Engineer: The target is a phasin domain-containing protein from Pyruvatibacter: MAAAKKTTTKKTTTRRRPSAKKAAPKSPIRTAAHTVIDTVEANVVDGFKAVRATVDAKDLQAALDIQRKYAETALKRTRQGAEKVSGIASKAVKEASEPLVKRVQDVRTRVETNVNEALGRAA

The starting minibinder is: DDEEDDRIFERAWPRVERFFRREYQRAADAAGGDDGEEAARRFFRRLLPLLLILNPVIHIAWVIFGFRSIRRRLRRRLRQ

Predicted starting complex, target first:
């Protein structure tokens, strides 16, 4: 006597917004610090490799070549780290200062307008 | 302006090379008349500590350069 009927096709559309939370942006100082630490760590590791290779060097020229290569690699790595850190820092400063810069520009514009009007009426 | 540190490195490295070549010659003179292997061993014993010190000196110079480079690049990006 039981009659089961009615097939209901349920829409599978789920419109839950993805979480807008992204982990990294909360700490640009932390990201910059990790960049510095990674750069220093890599240069220290390469430094120990260079020391070991220098101990095994056959002559003075080989030893100097090893040291020069370490210095050049370390310089390039440091430059890349400095560029990345300066980019992170400048973006953070720019974002923090944009509201203040707009306020200063508005004040300058009003001052310039008032001065020009005063000079024009004095003429 | 950014190339200034590259020029400093390129100017400094020949000075480092000349210093170690002078120390190599001093070690060879002090070992003059020695057997070939013994002279080479005395050469590395005298220069090895200096070469080992060179790595930390390079690292320290690199750290100083890195901080100065960060300051300089940041100042340029902020357009002062």
């Amino acid at each position: 006597m039981a009659a089961a009927k009615k097939t209901t096709t349920k829409k599978t559309t789920t419109r839950r917004r993805p979480s807008a939370k992204k982990a990294a942006p909360k700490s640009p100082i932390r990201t910059a610090a990790h960049t510095v630490i990674d750069t220093v760590e890599a240069n220290v590791v390469d430094g120990f490799k260079a020391v070991r290779a220098t101990v095994d060097a056959k002559d003075l020229q080989a030893a100097l070549d090893i040291q020069r290569k370490y210095a050049e690699t370390a310089l390039k790595r440091t430059r890349q780290g400095a560029e990345k850190v300066s980019g992170i820092a400048s973006k953070a400063v720019k974002e923090a200062s944009e509201p203040l810069v707009k306020r200063v520009q508005d004040v300058r514009t009003r001052v310039e307008t008032n001065v020009n009007e005063a000079l024009g009426r004095a003429a | 302006d950014d190339e200034e540190d590259d020029r400093i490195f390129e100017r400094a490295w020949p000075r480092v090379e000349r210093f170690f070549r002078r120390e190599y010659q001093r070690a060879a003179d002090a070992a003059g008349g020695d057997d070939g292997e013994e002279a080479a061993r005395r050469f590395f014993r005298r220069l090895l500590p200096l070469l080992l010190i060179l790595n930390p000196v390079i690292h320290i110079a690199w750290v100083i350069f890195g901080f100065r480079s960060i300051r300089r690049r940041l100042r340029r990006r902020l357009r002062q």

Analyst: All structures and outcomes here are computed predictions of the interface, not measurements.

Engineer: What does L54Q/R77E do in the binder's second helix?

Analyst: It is predicted to bind far worse. Binder L54 rests against target Q67, which glutamine hardly reaches. E77 hydrogen-bonds to target S90 but loses arginine's salt bridge to target E83. Charge repulsion may contribute, though neither mutation is isolated.

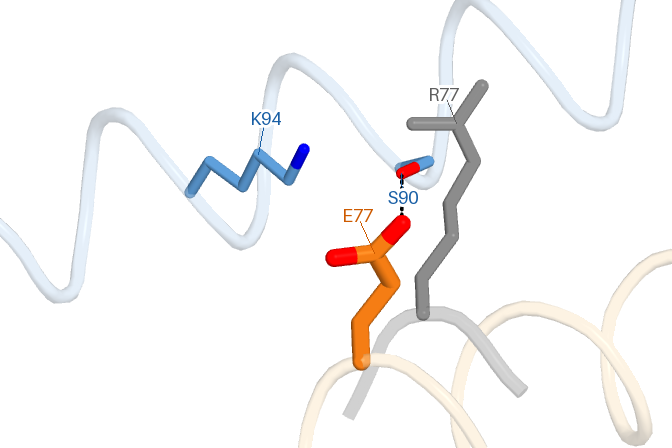
R77E near target S90 and K94, with the old binder overlaid on the new pose, the old side chain gray, the new orange and target residues blue. Dashes in these pictures mark polar contacts in a single prediction; the description keeps to bonds found in a majority of the models.

Engineer: Back on the starting design, what about I70P?

Analyst: Predicted affinity is far lower. Binder I70 lies against target A82 and V85, and the variant cannot be placed reliably. Proline lacks a backbone amide hydrogen and probably disrupts the second helix.

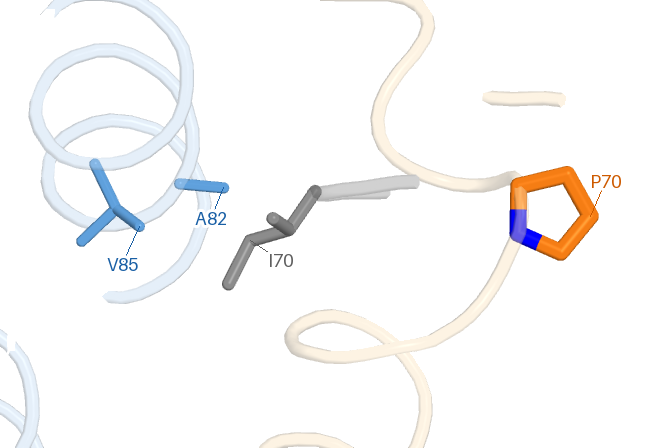
I70P overlaid on the earlier pose, with target A82 and V85.

Engineer: And D6A/L78R, at opposite ends of the binder?

Analyst: The pair is expected to hurt badly. It removes an acid paired with target R79 and a leucine touching target S90 and V93. No dependable pose emerges, and either loss could matter.

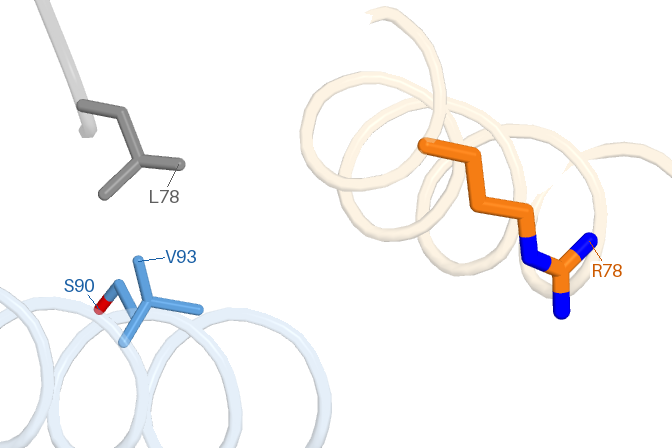
L78R overlaid on the earlier pose, with target S90 and V93.

Engineer: How does L51H fare in the second helix?

Analyst: It is predicted to bind much more weakly. Binder L51 contacts target T54. The variant's placement is uncertain, but a polar ring may suit this spot less than a hydrophobic side chain.

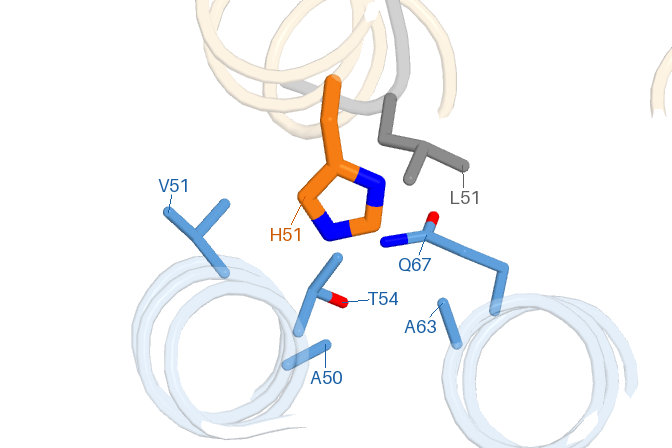
L51H overlaid on the earlier pose, with target A50, V51, T54, A63 and Q67.

Engineer: What about H59Q, further along that helix?

Analyst: It is predicted to bind better and becomes the running best. Glutamine keeps histidine's contact with target V44 and adds hydrogen bonds to that residue's backbone and to target Y70. Its flexible amide may reach these partners more easily.

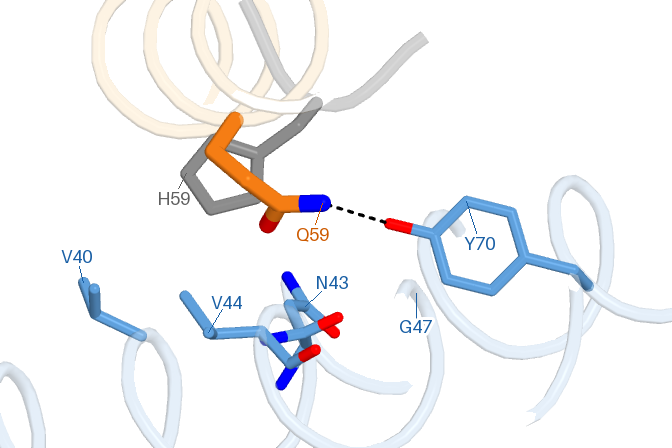
H59Q with target V40, N43, V44, G47 and Y70.

Engineer: Keeping Q59, what does D6N/W62Y/L74W do?

Analyst: It is predicted to be very damaging, with no trustworthy pose. Beforehand, binder D6 pairs with target R79, W62 hydrogen-bonds to target Y70 and touches A71, A74 and L75, and L74 meets target A89 and S90. Resizing the two hydrophobic residues may spoil their fit.

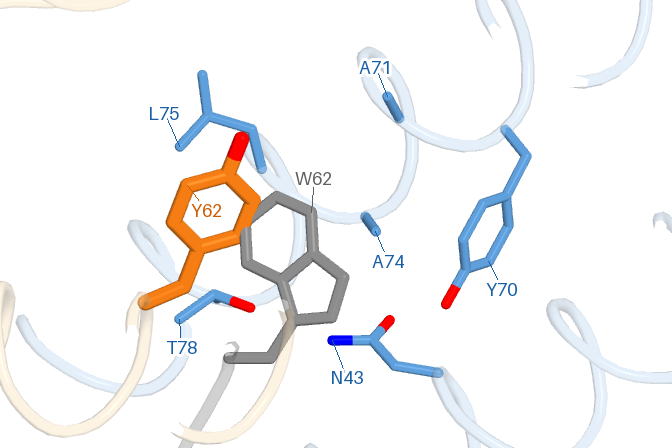
W62Y with target N43, Y70, A71, A74, L75 and T78.

Engineer: And E17I/Q59Y, one in each helix?

Analyst: Predicted affinity drops sharply. Binder E17 touches target L64, while Q59 supplies the amide bonding to target V44 and Y70. Tyrosine may be too bulky there, but the new contacts are unknown and E17I could also contribute.

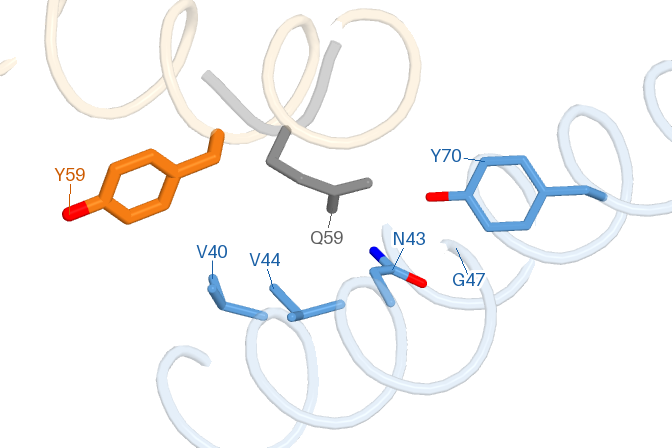
Q59Y with target V40, N43, V44, G47 and Y70.

Engineer: What happens with F20L/F44L?

Analyst: The design is predicted to bind worse. In the first helix, F20 covers target L60, L64 and Q67, whereas leucine keeps only L64. In the second, F44 meets target loop residues A57 and D59, whereas leucine merely grazes V55. The smaller side chains probably cover this region less well.

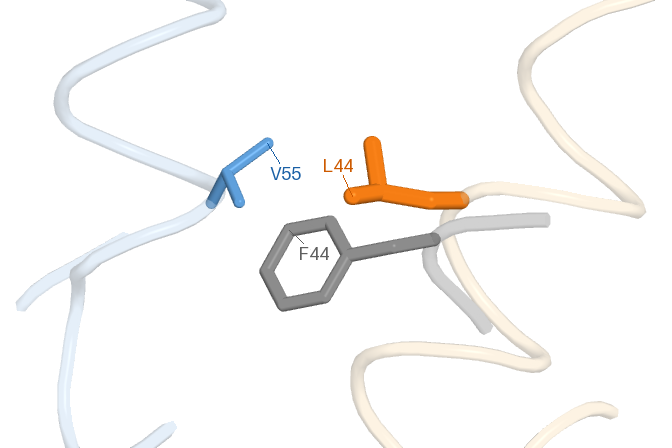
F44L near target V55, with the old binder overlaid on the new pose.

Engineer: How about P56V/G66F in the second helix?

Analyst: This is predicted to bind more tightly, and both mutations join the running best. Binder G66 scarcely reaches target T78 and A82, while phenylalanine nestles against both, plus V36, T39, V40 and G81. Filling that largely nonpolar space plausibly helps. Position 56 has no lasting target contact either way, but removing proline may steady the helix.

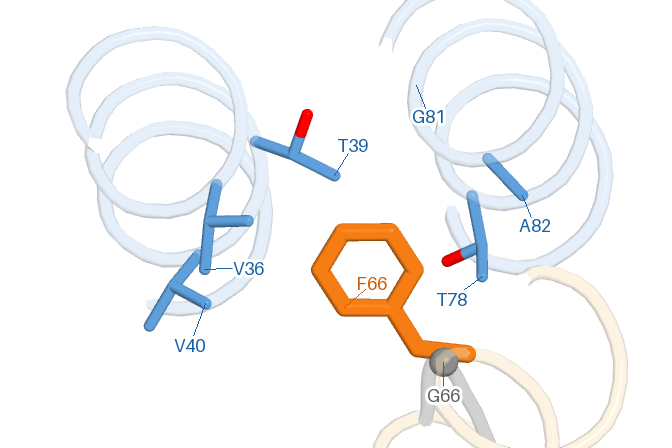
G66F with target V36, T39, V40, T78, G81 and A82.

Engineer: From there, what does F20L/N55K do?

Analyst: It is expected to hurt greatly. L20 again loses target L60. In the second helix, K55 keeps asparagine's contacts with target V51 and Q67 but loses the hydrogen bond to the G47 backbone. Binder W62 also loses its bond to target Y70. A long, charged lysine may fit poorly here.

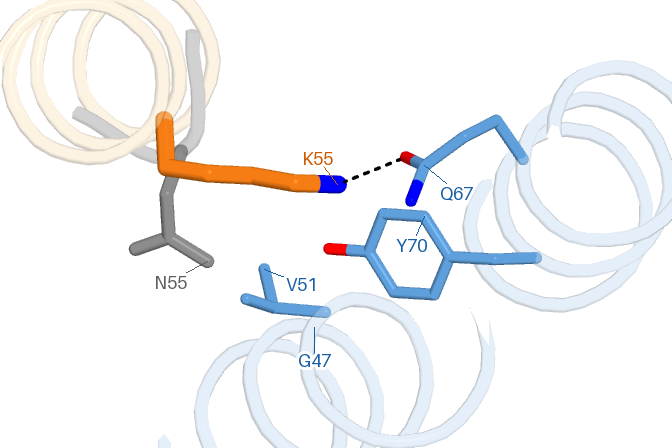
N55K near target G47, V51, Q67 and Y70, with the old binder overlaid on the new pose.

Engineer: And S69M in the second helix?

Analyst: Predicted affinity is about the same, so the running best stays. Serine skims target A82, while methionine leans on T78 and R79. However, binder F65 loses packing against target L75 and T78, and binder R73 against E83, perhaps cancelling the gain.

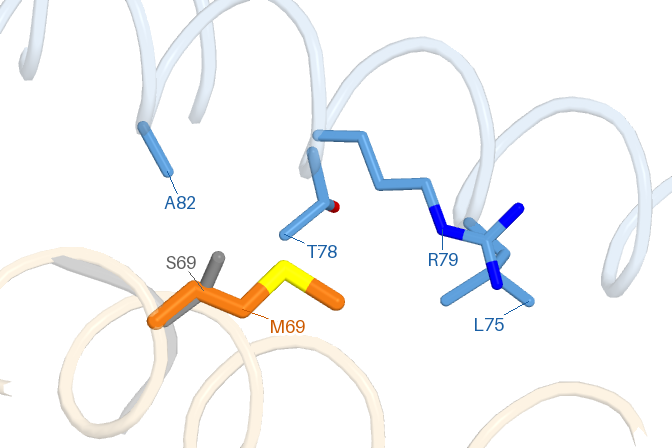
S69M with target L75, T78, R79 and A82.

Engineer: What about F9Y/R21H/L78P?

Analyst: It is predicted to bind more weakly. In the first helix, Y9 gives up packing against target R68 and A71 for hydrogen bonds to R68 and E72, while H21 keeps a bond to target Q61 and adds L60. Near the binder's end, P78 loses target S90, V93 and K94, and neighbouring contacts shift. Proline may fray that helix.

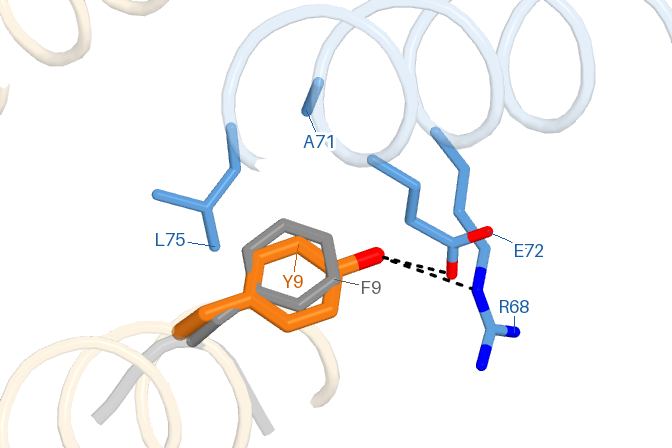
F9Y with target R68, A71, E72 and L75.

Engineer: How does F65M/R77S fare in the second helix?

Analyst: It is predicted to be tolerated, with little change, and is not kept. M65 only brushes phenylalanine's partners, target L75 and T78. S77 replaces arginine's contacts, including the salt bridge to target E83, with a hydrogen bond to S90. Losing that bridge alone therefore seems unlikely to explain the first round.

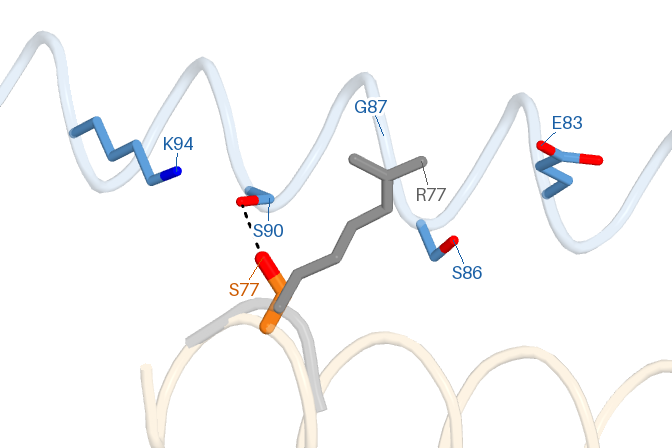
R77S with target E83, S86, G87, S90 and K94.

Engineer: What does D6N do alone?

Analyst: Predicted binding is essentially unchanged, and D6 stays. The first helix's salt bridge to target R79 becomes a hydrogen bond, which apparently suffices. This points toward W62Y or L74W in the earlier triple mutation, although the background differs.

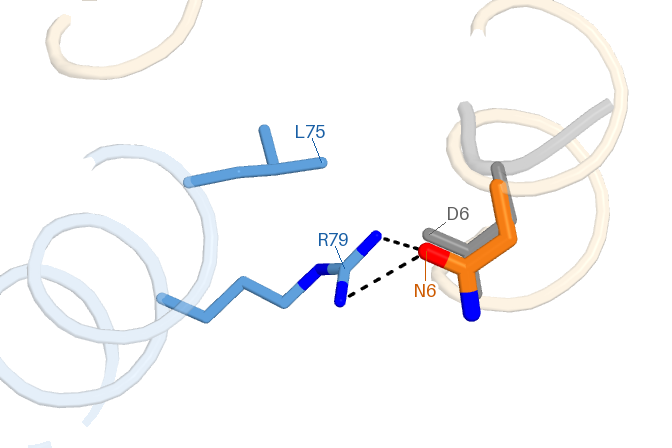
D6N with target L75 and R79.

Engineer: And R11I/R15I/G33A?

Analyst: These are expected to make little difference and are not carried forward. Binder positions 11 and 15 in the first helix and 33 in the loop make no consistent target contact before or after, which probably explains it.

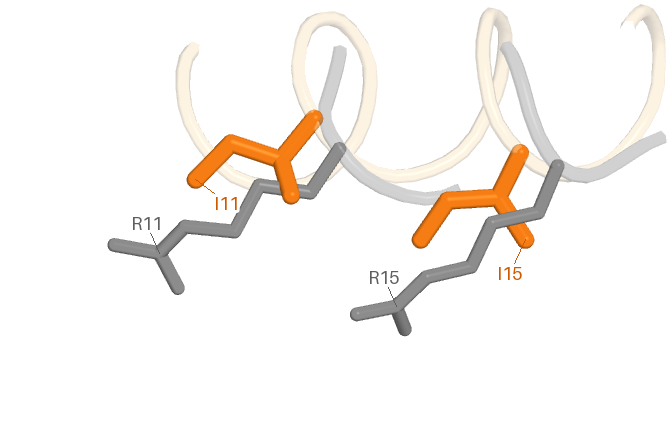
R11I and R15I, with no target residue close enough to draw.

Engineer: What about A28K/L52I/S69Q?

Analyst: Predicted affinity is higher, making this the running best. Position 28 in the first helix stays clear of the target. In the second, I52 loses leucine's faint touch on target V51, and Q69 grazes target A82 as serine does. The contacts do not explain the gain.

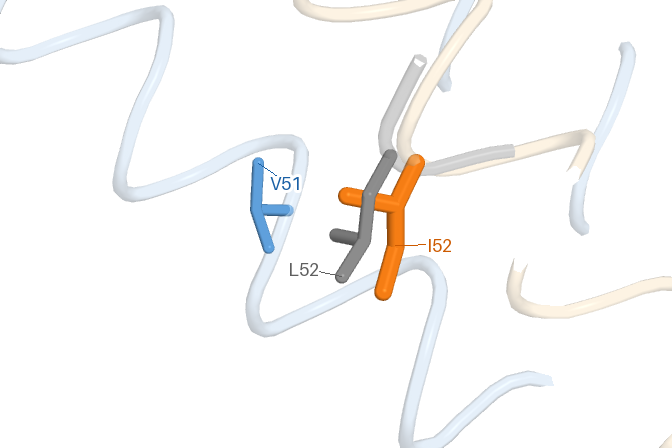
L52I with target V51.

Engineer: On that design, what does L51H/F65Y do?

Analyst: It is predicted to bind worse. H51 keeps target T54 and gains V51 and a hydrogen bond to Q67, but loses L60 and A63. Binder F20 and L47 also lose target L60, and Y65 loses target R79. Together with L51H alone, this suggests position 51 prefers hydrophobic packing.

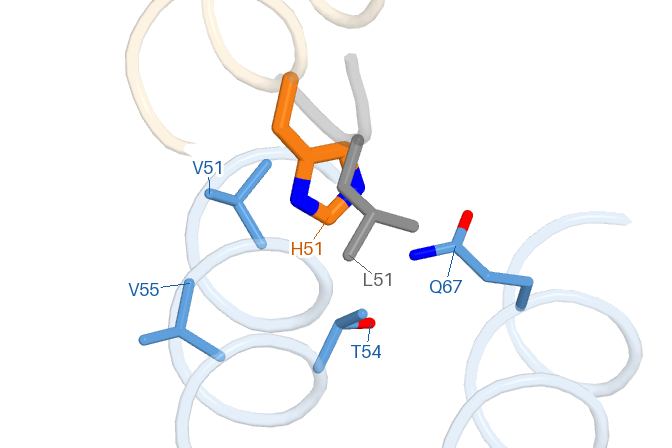
L51H near target V51, T54, V55 and Q67, with the old binder overlaid on the new pose.

Engineer: Which design is best overall?

Analyst: The one carrying A28K/L52I/P56V/H59Q/G66F/S69Q, which has a confidently modelled interface and is predicted to bind far better than the start: DDEEDDRIFERAWPRVERFFRREYQRAKDAAGGDDGEEAARRFFRRLLPLLIILNVVIQIAWVIFFFRQIRRRLRRRLRQ

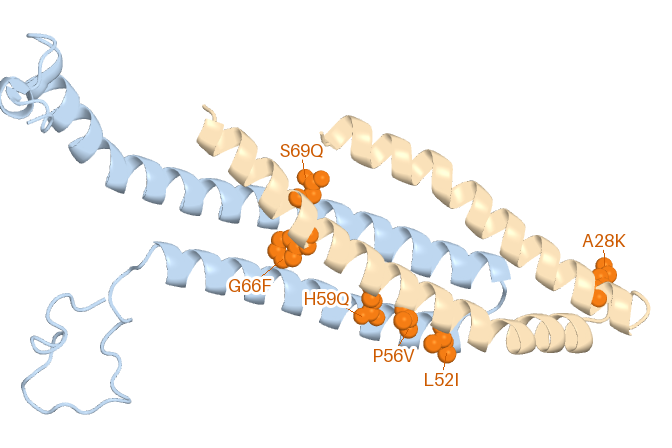
The final complex, with the target pale blue, the binder pale orange and side chains that differ from the start as orange spheres.

Engineer: What does this target want from a binder?

Analyst: The predictions favor a long, largely hydrophobic helical face, supported by a neighbouring helix. Binder F20, F44 and L51 gather around target L60. Aromatic W62 and F66 cover the patch around target V40, and I70, L74 and L78 continue along target A82 to V93. Between these patches, neutral amides suit binder positions 55 and 59, near target G47 and Y70, although Q59's hydrogen bonds do not persist in the final model. The salt bridges from binder D6 and R77 appear more negotiable.

The predictions argue against proline in the contacting helix and histidine at 51. Less certainly, because those mutations come in groups, they disfavor shrinking the aromatics at 20, 44 and 62, lysine at 55, tyrosine at 59 and an acid facing target E83.